Antibody Fv designs against a stress-response A/B barrel protein

The target is a stress-response A/B barrel domain-containing protein from Actinomycetes.

Target sequence: MITHMLVFRFRDDLPPGAAESVLAELETFPSRYPAMRNWRSGVNVSTRDTSMTHGFVVEFPTEQDLLDYLHSDSHERFVRERWRPVIERQAIVSLPTAGDAQPIERGHR

Starting Fv, numbered sequentially along each chain: VH: QVQLVQSGAEVKKPGSSVKVSCKASGGTFNLYAINWVRQAPGQGLEWMGGIKPYHGKTNYAQKFQGRVTITADKSTSTAYMELSSLRSEDTAVYYCARNLHPLFYGYGRFAVWGQGTTVTVSS VL: QSVLTQPPSASGTPGQRVTISCSGSSSNNDLIGFNWYQQLPGTAPKLLIYDDRKRPSGVPDRFSGSKSGTSASLAISGLQSEDEADYYCAAEDKKTDSVVFGGGIKLTVL

Predicted structure:
């Protein structure tokens, strides 16, 4: 089980409704991608760090399921056509579930 | 630092083919798109195509469709560009370039460039 | 087909701010991810700006990018003699998943 998490902030130069349109499409992902489990998304309500305004979290049964999603034609198309034009900043973390997977080898920061 | 090292200069006859190699050192080869860009003498940059080594997906510029083949060998961290049916107007410097970020889904953002390979097509 | 057009040349004097333009075709706003490359004579291109306005690590902040509609601009403040080079804009066509380069612009520092 892999937990895939994304936090992000929209560009400040978007036309009205552009960010909302992309968020609405993002909410269709659990229906579009059958390997996704336990989808959650929303606005960042933290008072400690407001650099990112939104996020989502989702689980995949295996690391291979996550990689298949990330490199799928539909996901690549969404990123290219919808996501990249509107996102200013993001951070992505993918974590194995404790005891279920080999530790992921970390790069240096 | 990631480096891209290309094969040496080649002189070819019209109608023949050329295959240029691009060996990557450092980093994770299969996570980055590798692109090929050429520059004829006194001319601008021209994208030929790219490959995403994770799945081997390729995309080619319309101008080169049917003449160019881009491949990757994960075991040697090497990408290749083969251009067939060479003409004198194919005389150029051929660059490989790697994307800035891993797992990114476009072919743009060419952050790391090879040194270039001069291909001369003459009779 | 998407096309990027750049003027063939520009000039400036040391310390000046110059702006280099890049115009996309009028078709359907399909161009995304405007990038800028510097090419010094006899060398490979160097990425200066990606995704319209972001700088890679090691690029001085006197280089800045912007986008308006289908057009992009590279601004160079505090112009230096070593900034004399060819500058290329590039973008991706989001429909064809391809890369387009502008024709390049020769910047002369007087």
């Amino acid at each position: 089980m892999i937990t895939h998490m994304l936090v992000f902030r929209f560009r400040d130069d978007l036309p009205p409704g552009a960010a909302e349109s992309v968020l609405a499409e993002l909410e269709t992902f659990p229906s579009r991608y059958p390997a996704m489990r336990n989808w959650r998304s929303g606005v960042n309500v933290s008072t400690r760090d407001t650099s990112m305004t939104h996020g989502f979290v989702v689980e995949f049964p295996t690391e291979q399921d996550l990689l298949d999603y990330l490199h799928s034609d539909s996901h690549e198309r969404f990123v290219r056509e919808r996501w990249r034009p509107v996102i200013e900043r993001q951070a992505i973390v993918s974590l194995p579930t404790a005891g279920d997977a080999q530790p992921i080898e970390r790069g240096h920061r | 630092q990631v480096q891209l090292v290309q094969s040496g200069a080649e002189v070819k006859k019209p109608g023949s083919s050329v295959k240029v190699s691009c060996k990557a050192s450092g980093g994770t080869f299969n996570l980055y798109a590798i692109n090929w860009v050429r520059q004829a003498p006194g001319q601008g940059l021209e994208w030929m195509g790219g490959i995403k080594p994770y799945h081997g997906k390729t995309n080619y510029a319309q101008k080169f469709q049917g003449r160019v083949t881009i491949t990757a060998d994960k075991s040697t961290s090497t990408a290749y560009m083969e251009l067939s049916s060479l003409r004198s107007e194919d005389t150029a410097v051929y660059y490989c370039a790697r994307n800035l970020h891993p797992l990114f889904y476009g072919y743009g953002r060419f952050a790391v460039w090879g040194q270039g390979t001069t291909v001369t097509v003459s009779s | 087909q998407s096309v990027l057009t750049q003027p063939p040349s520009a000039s400036g004097t040391p310390g000046q701010r110059v702006t280099i333009s890049c115009s996309g075709s009028s078709s359907n706003n399909d161009l995304i991810g405007f990038n800028w490359y510097q090419q010094l004579p006899g060398t490979a291109p160097k990425l200066l700006i990606y995704d319209d306005r972001k700088r890679p690590s090691g690029v001085p902040d006197r280089f800045s990018g912007s986008k308006s509609g289908t057009s992009a601009s590279l601004a160079i403040s505090g112009l230096q003699s070593e900034d004399e080079a060819d500058y290329y804009c590039a973008a991706e066509d989001k429909k064809t998943d391809s890369v387009v380069f502008g024709g390049g612009i020769k910047l002369t520092v007087l």

Every structure and binding outcome here comes from calculation, not experiment.

What happens when the starting design takes heavy-chain L103N and F104Y, both in CDR-H3?

Result: Predicted binding is improved, and this design becomes the current lead. Heavy-chain L103 rests against target H71, whereas N103 hydrogen-bonds to it. Heavy-chain F104 lies against target R84, but Y104 settles on the helical patch formed by target L70, H71, H75 and E76. Both new side chains plausibly suit this partly polar surface, though neither can be credited separately.

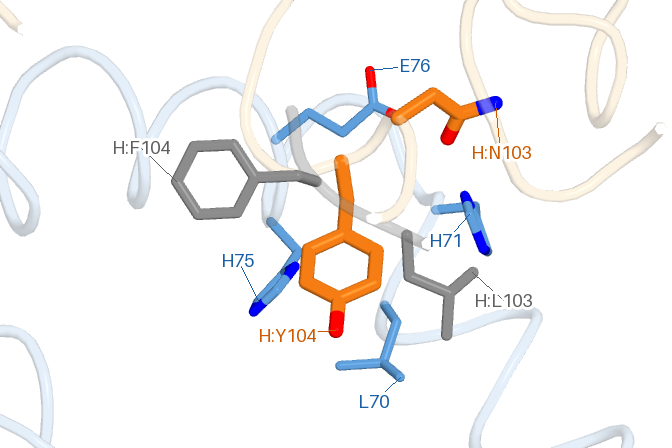
Heavy-chain L103N and F104Y beside target L70, H71, H75 and E76, with the old binder laid onto the new pose, old side chains gray, new ones orange and target residues blue. Only one of the repeated predictions is pictured each time, with dashes for its possible hydrogen bonds; the text follows the consensus of the predictions, so the two can differ.

How does the current lead respond to heavy-chain Y104R with light-chain K94A in CDR-L3?

Result: The calculation strongly disfavors the pair. In the current lead, heavy-chain Y104 covers the helical patch, while light-chain K94 lies against target R80 and hydrogen-bonds to it through the backbone. The variant cannot be placed reliably on the target, so its contacts are unknown. Lost packing at either site could be responsible.

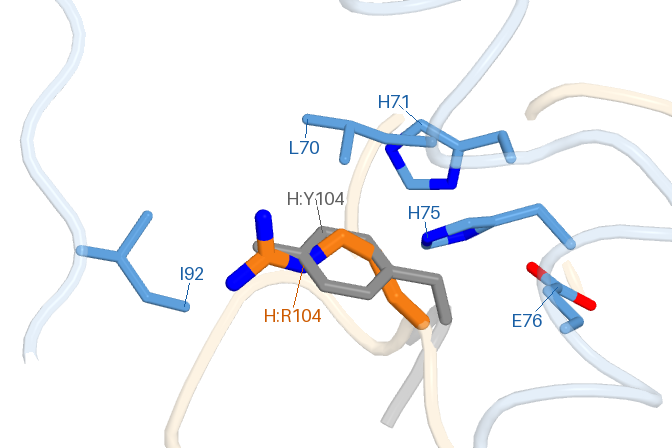
Heavy-chain Y104R with target L70, H71, H75, E76 and I92.

What about heavy-chain G106R in CDR-H3 with light-chain R53F in CDR-L2?

Result: This design is predicted to bind much more weakly. Before the edits, heavy-chain G106 has no stable contact with the target, and light-chain R53 forms a salt bridge with target E88. The modelling finds no dependable arrangement afterward. Phenylalanine cannot make that bridge, and arginine may crowd a loop shaped around glycine, but either explanation is an inference.

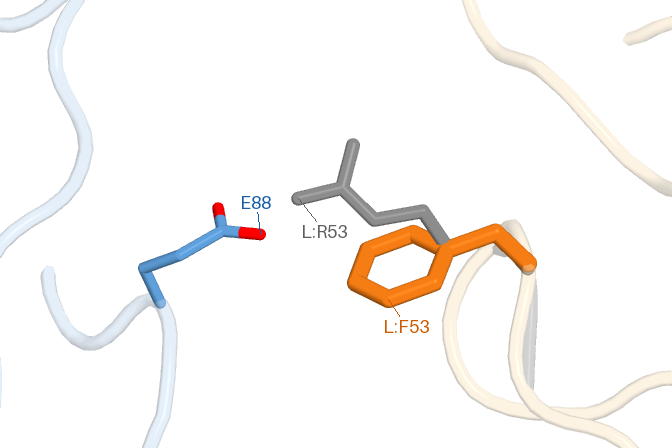
Light-chain R53F near target E88, with the variant laid onto the earlier design's pose.

What does light-chain I32M in CDR-L1 do on its own?

Result: It underperforms in silico and is not kept. Light-chain I32 rests against target R84, and methionine reaches both R80 and R84 of the target. The contacts do not explain the loss, though replacing a branched side chain with a more flexible one may carry a cost.

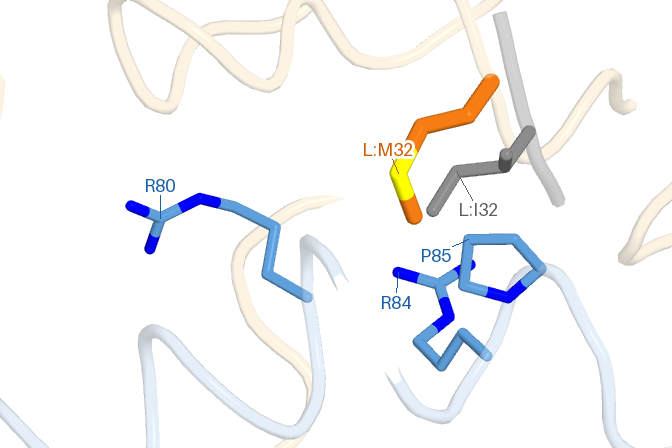
Light-chain I32M with target R80, R84 and P85.

How does heavy-chain N103E compare with the current lead?

Result: It is predicted to bind more tightly and is carried forward. Glutamate keeps the hydrogen bond to target H71 and also nestles against that residue. Elsewhere, heavy-chain K57 gains a salt bridge with target E76. The longer side chain may fit the histidine better, and the gains apparently outweigh placing its negative charge near target E76.

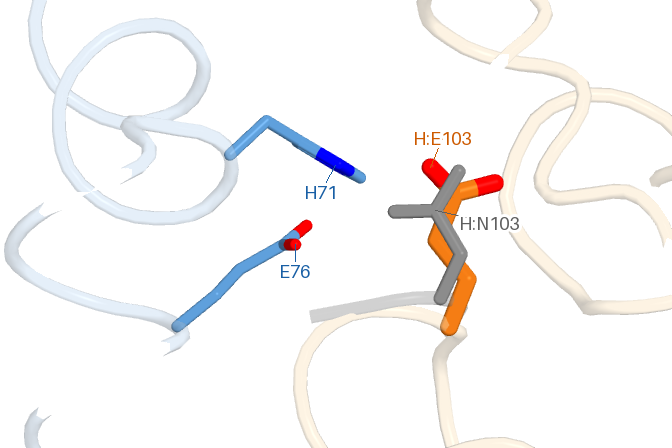
Heavy-chain N103E beside target H71 and E76.

What follows from heavy-chain Y54L in CDR-H2 together with heavy-chain Y104T?

Result: The pair brings a large predicted loss. Heavy-chain Y54 hydrogen-bonds to target Q64 and contacts target L67 and H71, of which leucine keeps only H71. Heavy-chain T104 still meets target L70, H71 and E76 but misses H75. Heavy-chain E103 also loses its hydrogen bond to target H71, while light-chain K94 picks up contact with target E81. The smaller side chains probably cover the helical surface less well, although their separate effects are unknown.

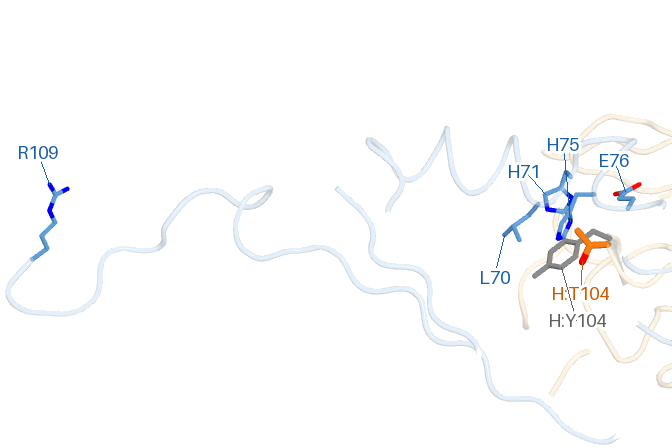
Heavy-chain Y104T with target L70, H71, H75 and E76.

What if heavy-chain T28V in CDR-H1 is combined with light-chain K94E?

Result: Predicted binding is reduced. Heavy-chain position 28 makes no lasting target contact in either form. Light-chain E94 keeps the backbone hydrogen bond and packing with target R80, and light-chain I32 gains contact with target P85, so the contacts offer no clear cause. An acid may be less welcome near target E81, but the heavy-chain edit could also contribute.

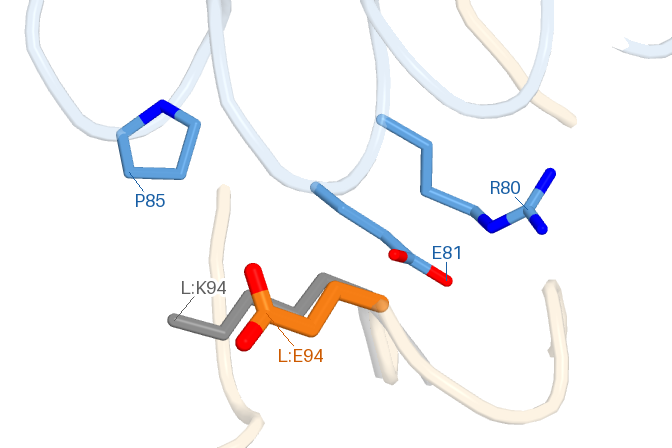
Light-chain K94E with target R80, E81 and P85.

How does light-chain G33Q in CDR-L1 fare?

Result: It underperforms by a wide margin in silico. Glycine only grazes target R84, while glutamine presses against it and hydrogen-bonds to its backbone. These added contacts do not account for the outcome. Glycine may leave needed room beside target R84, or allow a loop shape that glutamine strains.

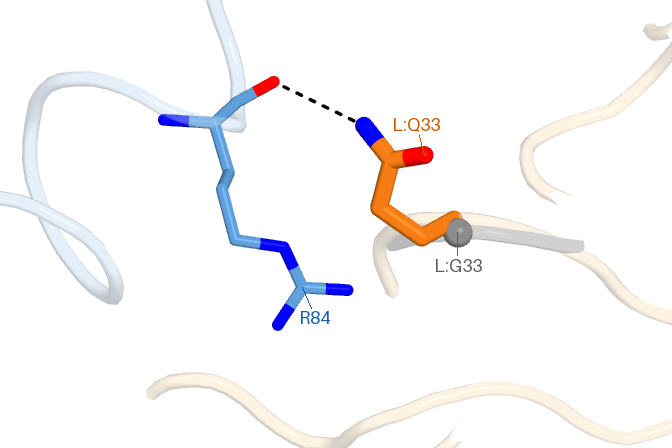
Light-chain G33Q beside target R84.

What is the effect of light-chain I32Q with light-chain D51Q in CDR-L2?

Result: The design is disfavored by the calculation. Light-chain position 32 trades packing against target R84 for a hydrogen bond to the backbone of target R80. Light-chain position 51 trades its salt bridge with target R84 for a hydrogen bond to that residue's backbone.

The binder also shifts. Heavy-chain E103 leaves target H71 for target I92, heavy-chain Y104 reaches target R84, light-chain R53 gains a salt bridge with target D12, and heavy-chain K57 loses its bridge with target E76. Neutral hydrogen bonds may anchor this region less well than the original charge pair and packing.

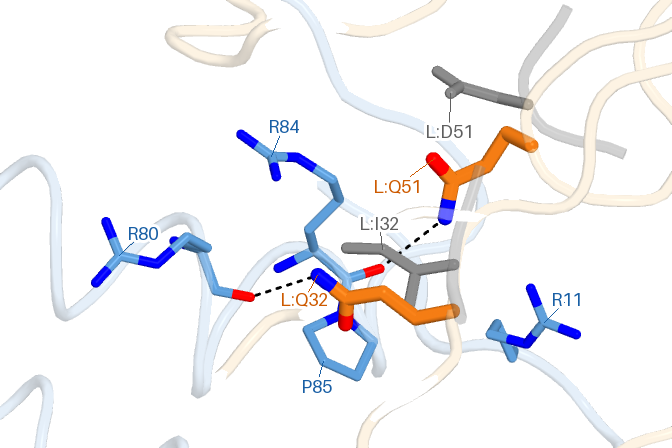
Light-chain I32Q and D51Q with target R11, R80, R84 and P85.

What comes of light-chain E92A and K94N, both in CDR-L3?

Result: Binding is predicted to be weaker, so the current lead stands. Light-chain E92 forms a salt bridge with target R84, which alanine scarcely reaches. Light-chain N94 preserves the backbone hydrogen bond and packing with target R80, and heavy-chain K52 now sits near that like-charged arginine. The missing bridge is a plausible cause, though this design does not isolate it.

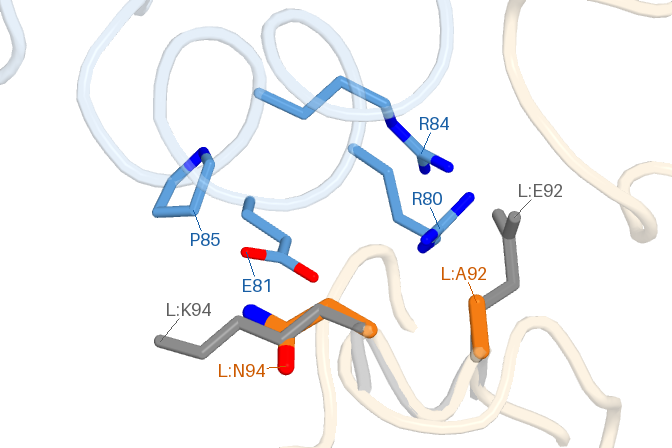
Light-chain E92A and K94N with target R80, E81, R84 and P85.

What does heavy-chain T28N do?

Result: Predicted binding is essentially unchanged, and the current lead stays in place. Neither threonine nor asparagine holds a contact with the target, which fits a position that tolerates this polar exchange.

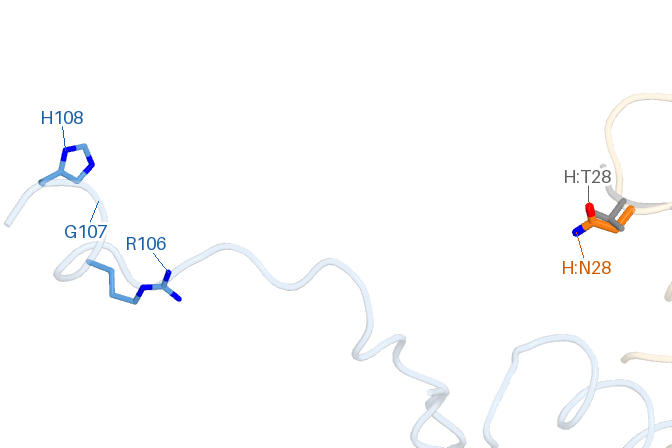
Heavy-chain T28N with target R106, G107 and H108.

And what if heavy-chain T28N comes with heavy-chain F110L in CDR-H3?

Result: The pair outperforms the current lead in silico, and both edits are carried forward. Neither position steadily engages the target before or after. Elsewhere, light-chain K94 gains packing against target E81 and light-chain K95 forms a salt bridge with it, although heavy-chain K52 comes near the like charge of target R80. Because T28N alone makes little difference, F110L is the likely contributor, by itself or in combination. It may act indirectly, by adjusting how the loops or the two chains sit together.

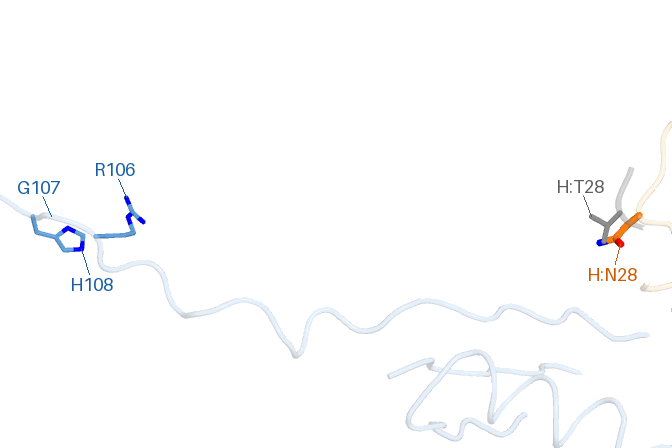
Heavy-chain T28N shown alongside target R106, G107 and H108.

How do heavy-chain K57H in CDR-H2 and heavy-chain R109D in CDR-H3 work out?

Result: Together they give a predicted loss. Heavy-chain D109 replaces a like-charge contact with target R84 by a salt bridge. However, heavy-chain H57 gives up lysine's bridges to target D73 and E76 and merely brushes D73. Light-chain K95 also loses its bridge to target E81. The lost charge pairs seem to outweigh the new one.

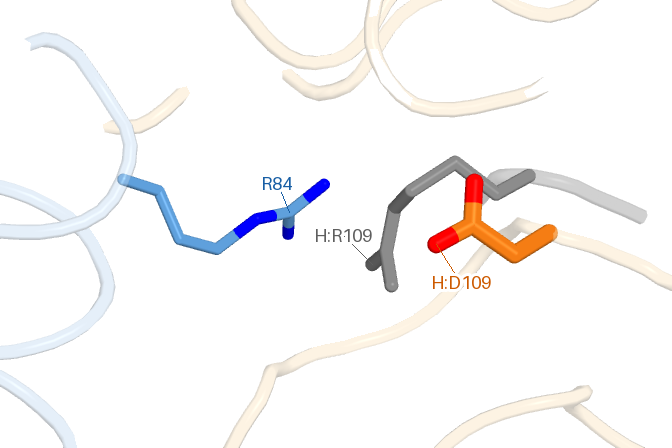
Heavy-chain R109D beside target R84.

What happens with light-chain I32Y?

Result: The calculation shows no clear preference, and the edit is not adopted. In the current lead, light-chain I32 leans on target R80. Tyrosine keeps that contact, extends to target R84 and P85, and hydrogen-bonds to R84. The cost of fitting a larger ring may cancel these additions, but the contacts alone do not explain the tie.

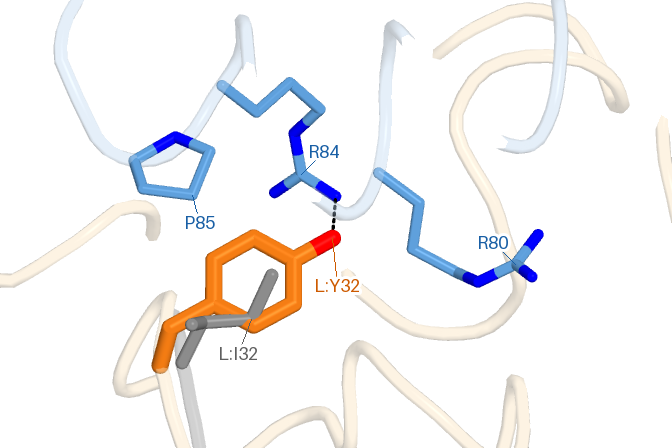
Light-chain I32Y with target R80, R84 and P85.

Which design comes out best overall?

It carries heavy-chain T28N, L103E, F104Y and F110L relative to the start, with the light chain unchanged. It is predicted to bind far more tightly than the starting design, and its interface is modelled with confidence.

Final sequence: VH: QVQLVQSGAEVKKPGSSVKVSCKASGGNFNLYAINWVRQAPGQGLEWMGGIKPYHGKTNYAQKFQGRVTITADKSTSTAYMELSSLRSEDTAVYYCARNLHPEYYGYGRLAVWGQGTTVTVSS VL: QSVLTQPPSASGTPGQRVTISCSGSSSNNDLIGFNWYQQLPGTAPKLLIYDDRKRPSGVPDRFSGSKSGTSASLAISGLQSEDEADYYCAAEDKKTDSVVFGGGIKLTVL

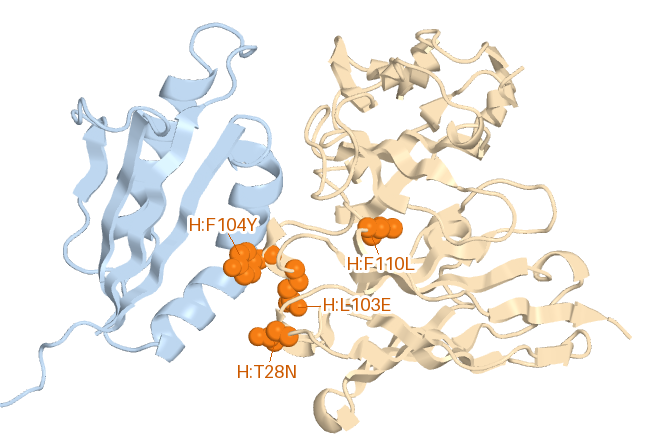
The whole final complex, with the target pale blue, the binder pale orange and side chains that differ from the start shown as orange spheres.

What does this target want from a binder?

On the helical surface around target H71, the predictions favor aromatic side chains and hydrogen-bond partners: tyrosines at heavy-chain 54 and 104, and glutamate over asparagine at heavy-chain 103. Heavy-chain K52 and K57 supply positive charge for target E76, with K57 also reaching target D73. Heavy-chain Y105, never varied, contacts target V79, R84 and Q90. Leucine appears preferable at heavy-chain 110, despite making no steady contact.

In the light chain, the favored design matches charges: D51 and E92 face target R84, D97 faces target R80, D52 faces target R11, R53 faces target E88, and K95 faces target E81. The predictions also favor glycine at light-chain 33, and isoleucine or tyrosine over methionine at light-chain 32. Every design replacing light-chain K94 is disfavored, though each has a second edit.

The calculations argue against replacing the heavy-chain tyrosines at 54 and 104 or removing established salt bridges, with the caution that this evidence also comes from paired edits. They likewise discourage adding bulk near target R84 just to gain contacts, since a more extensive interface here does not reliably mean tighter predicted binding.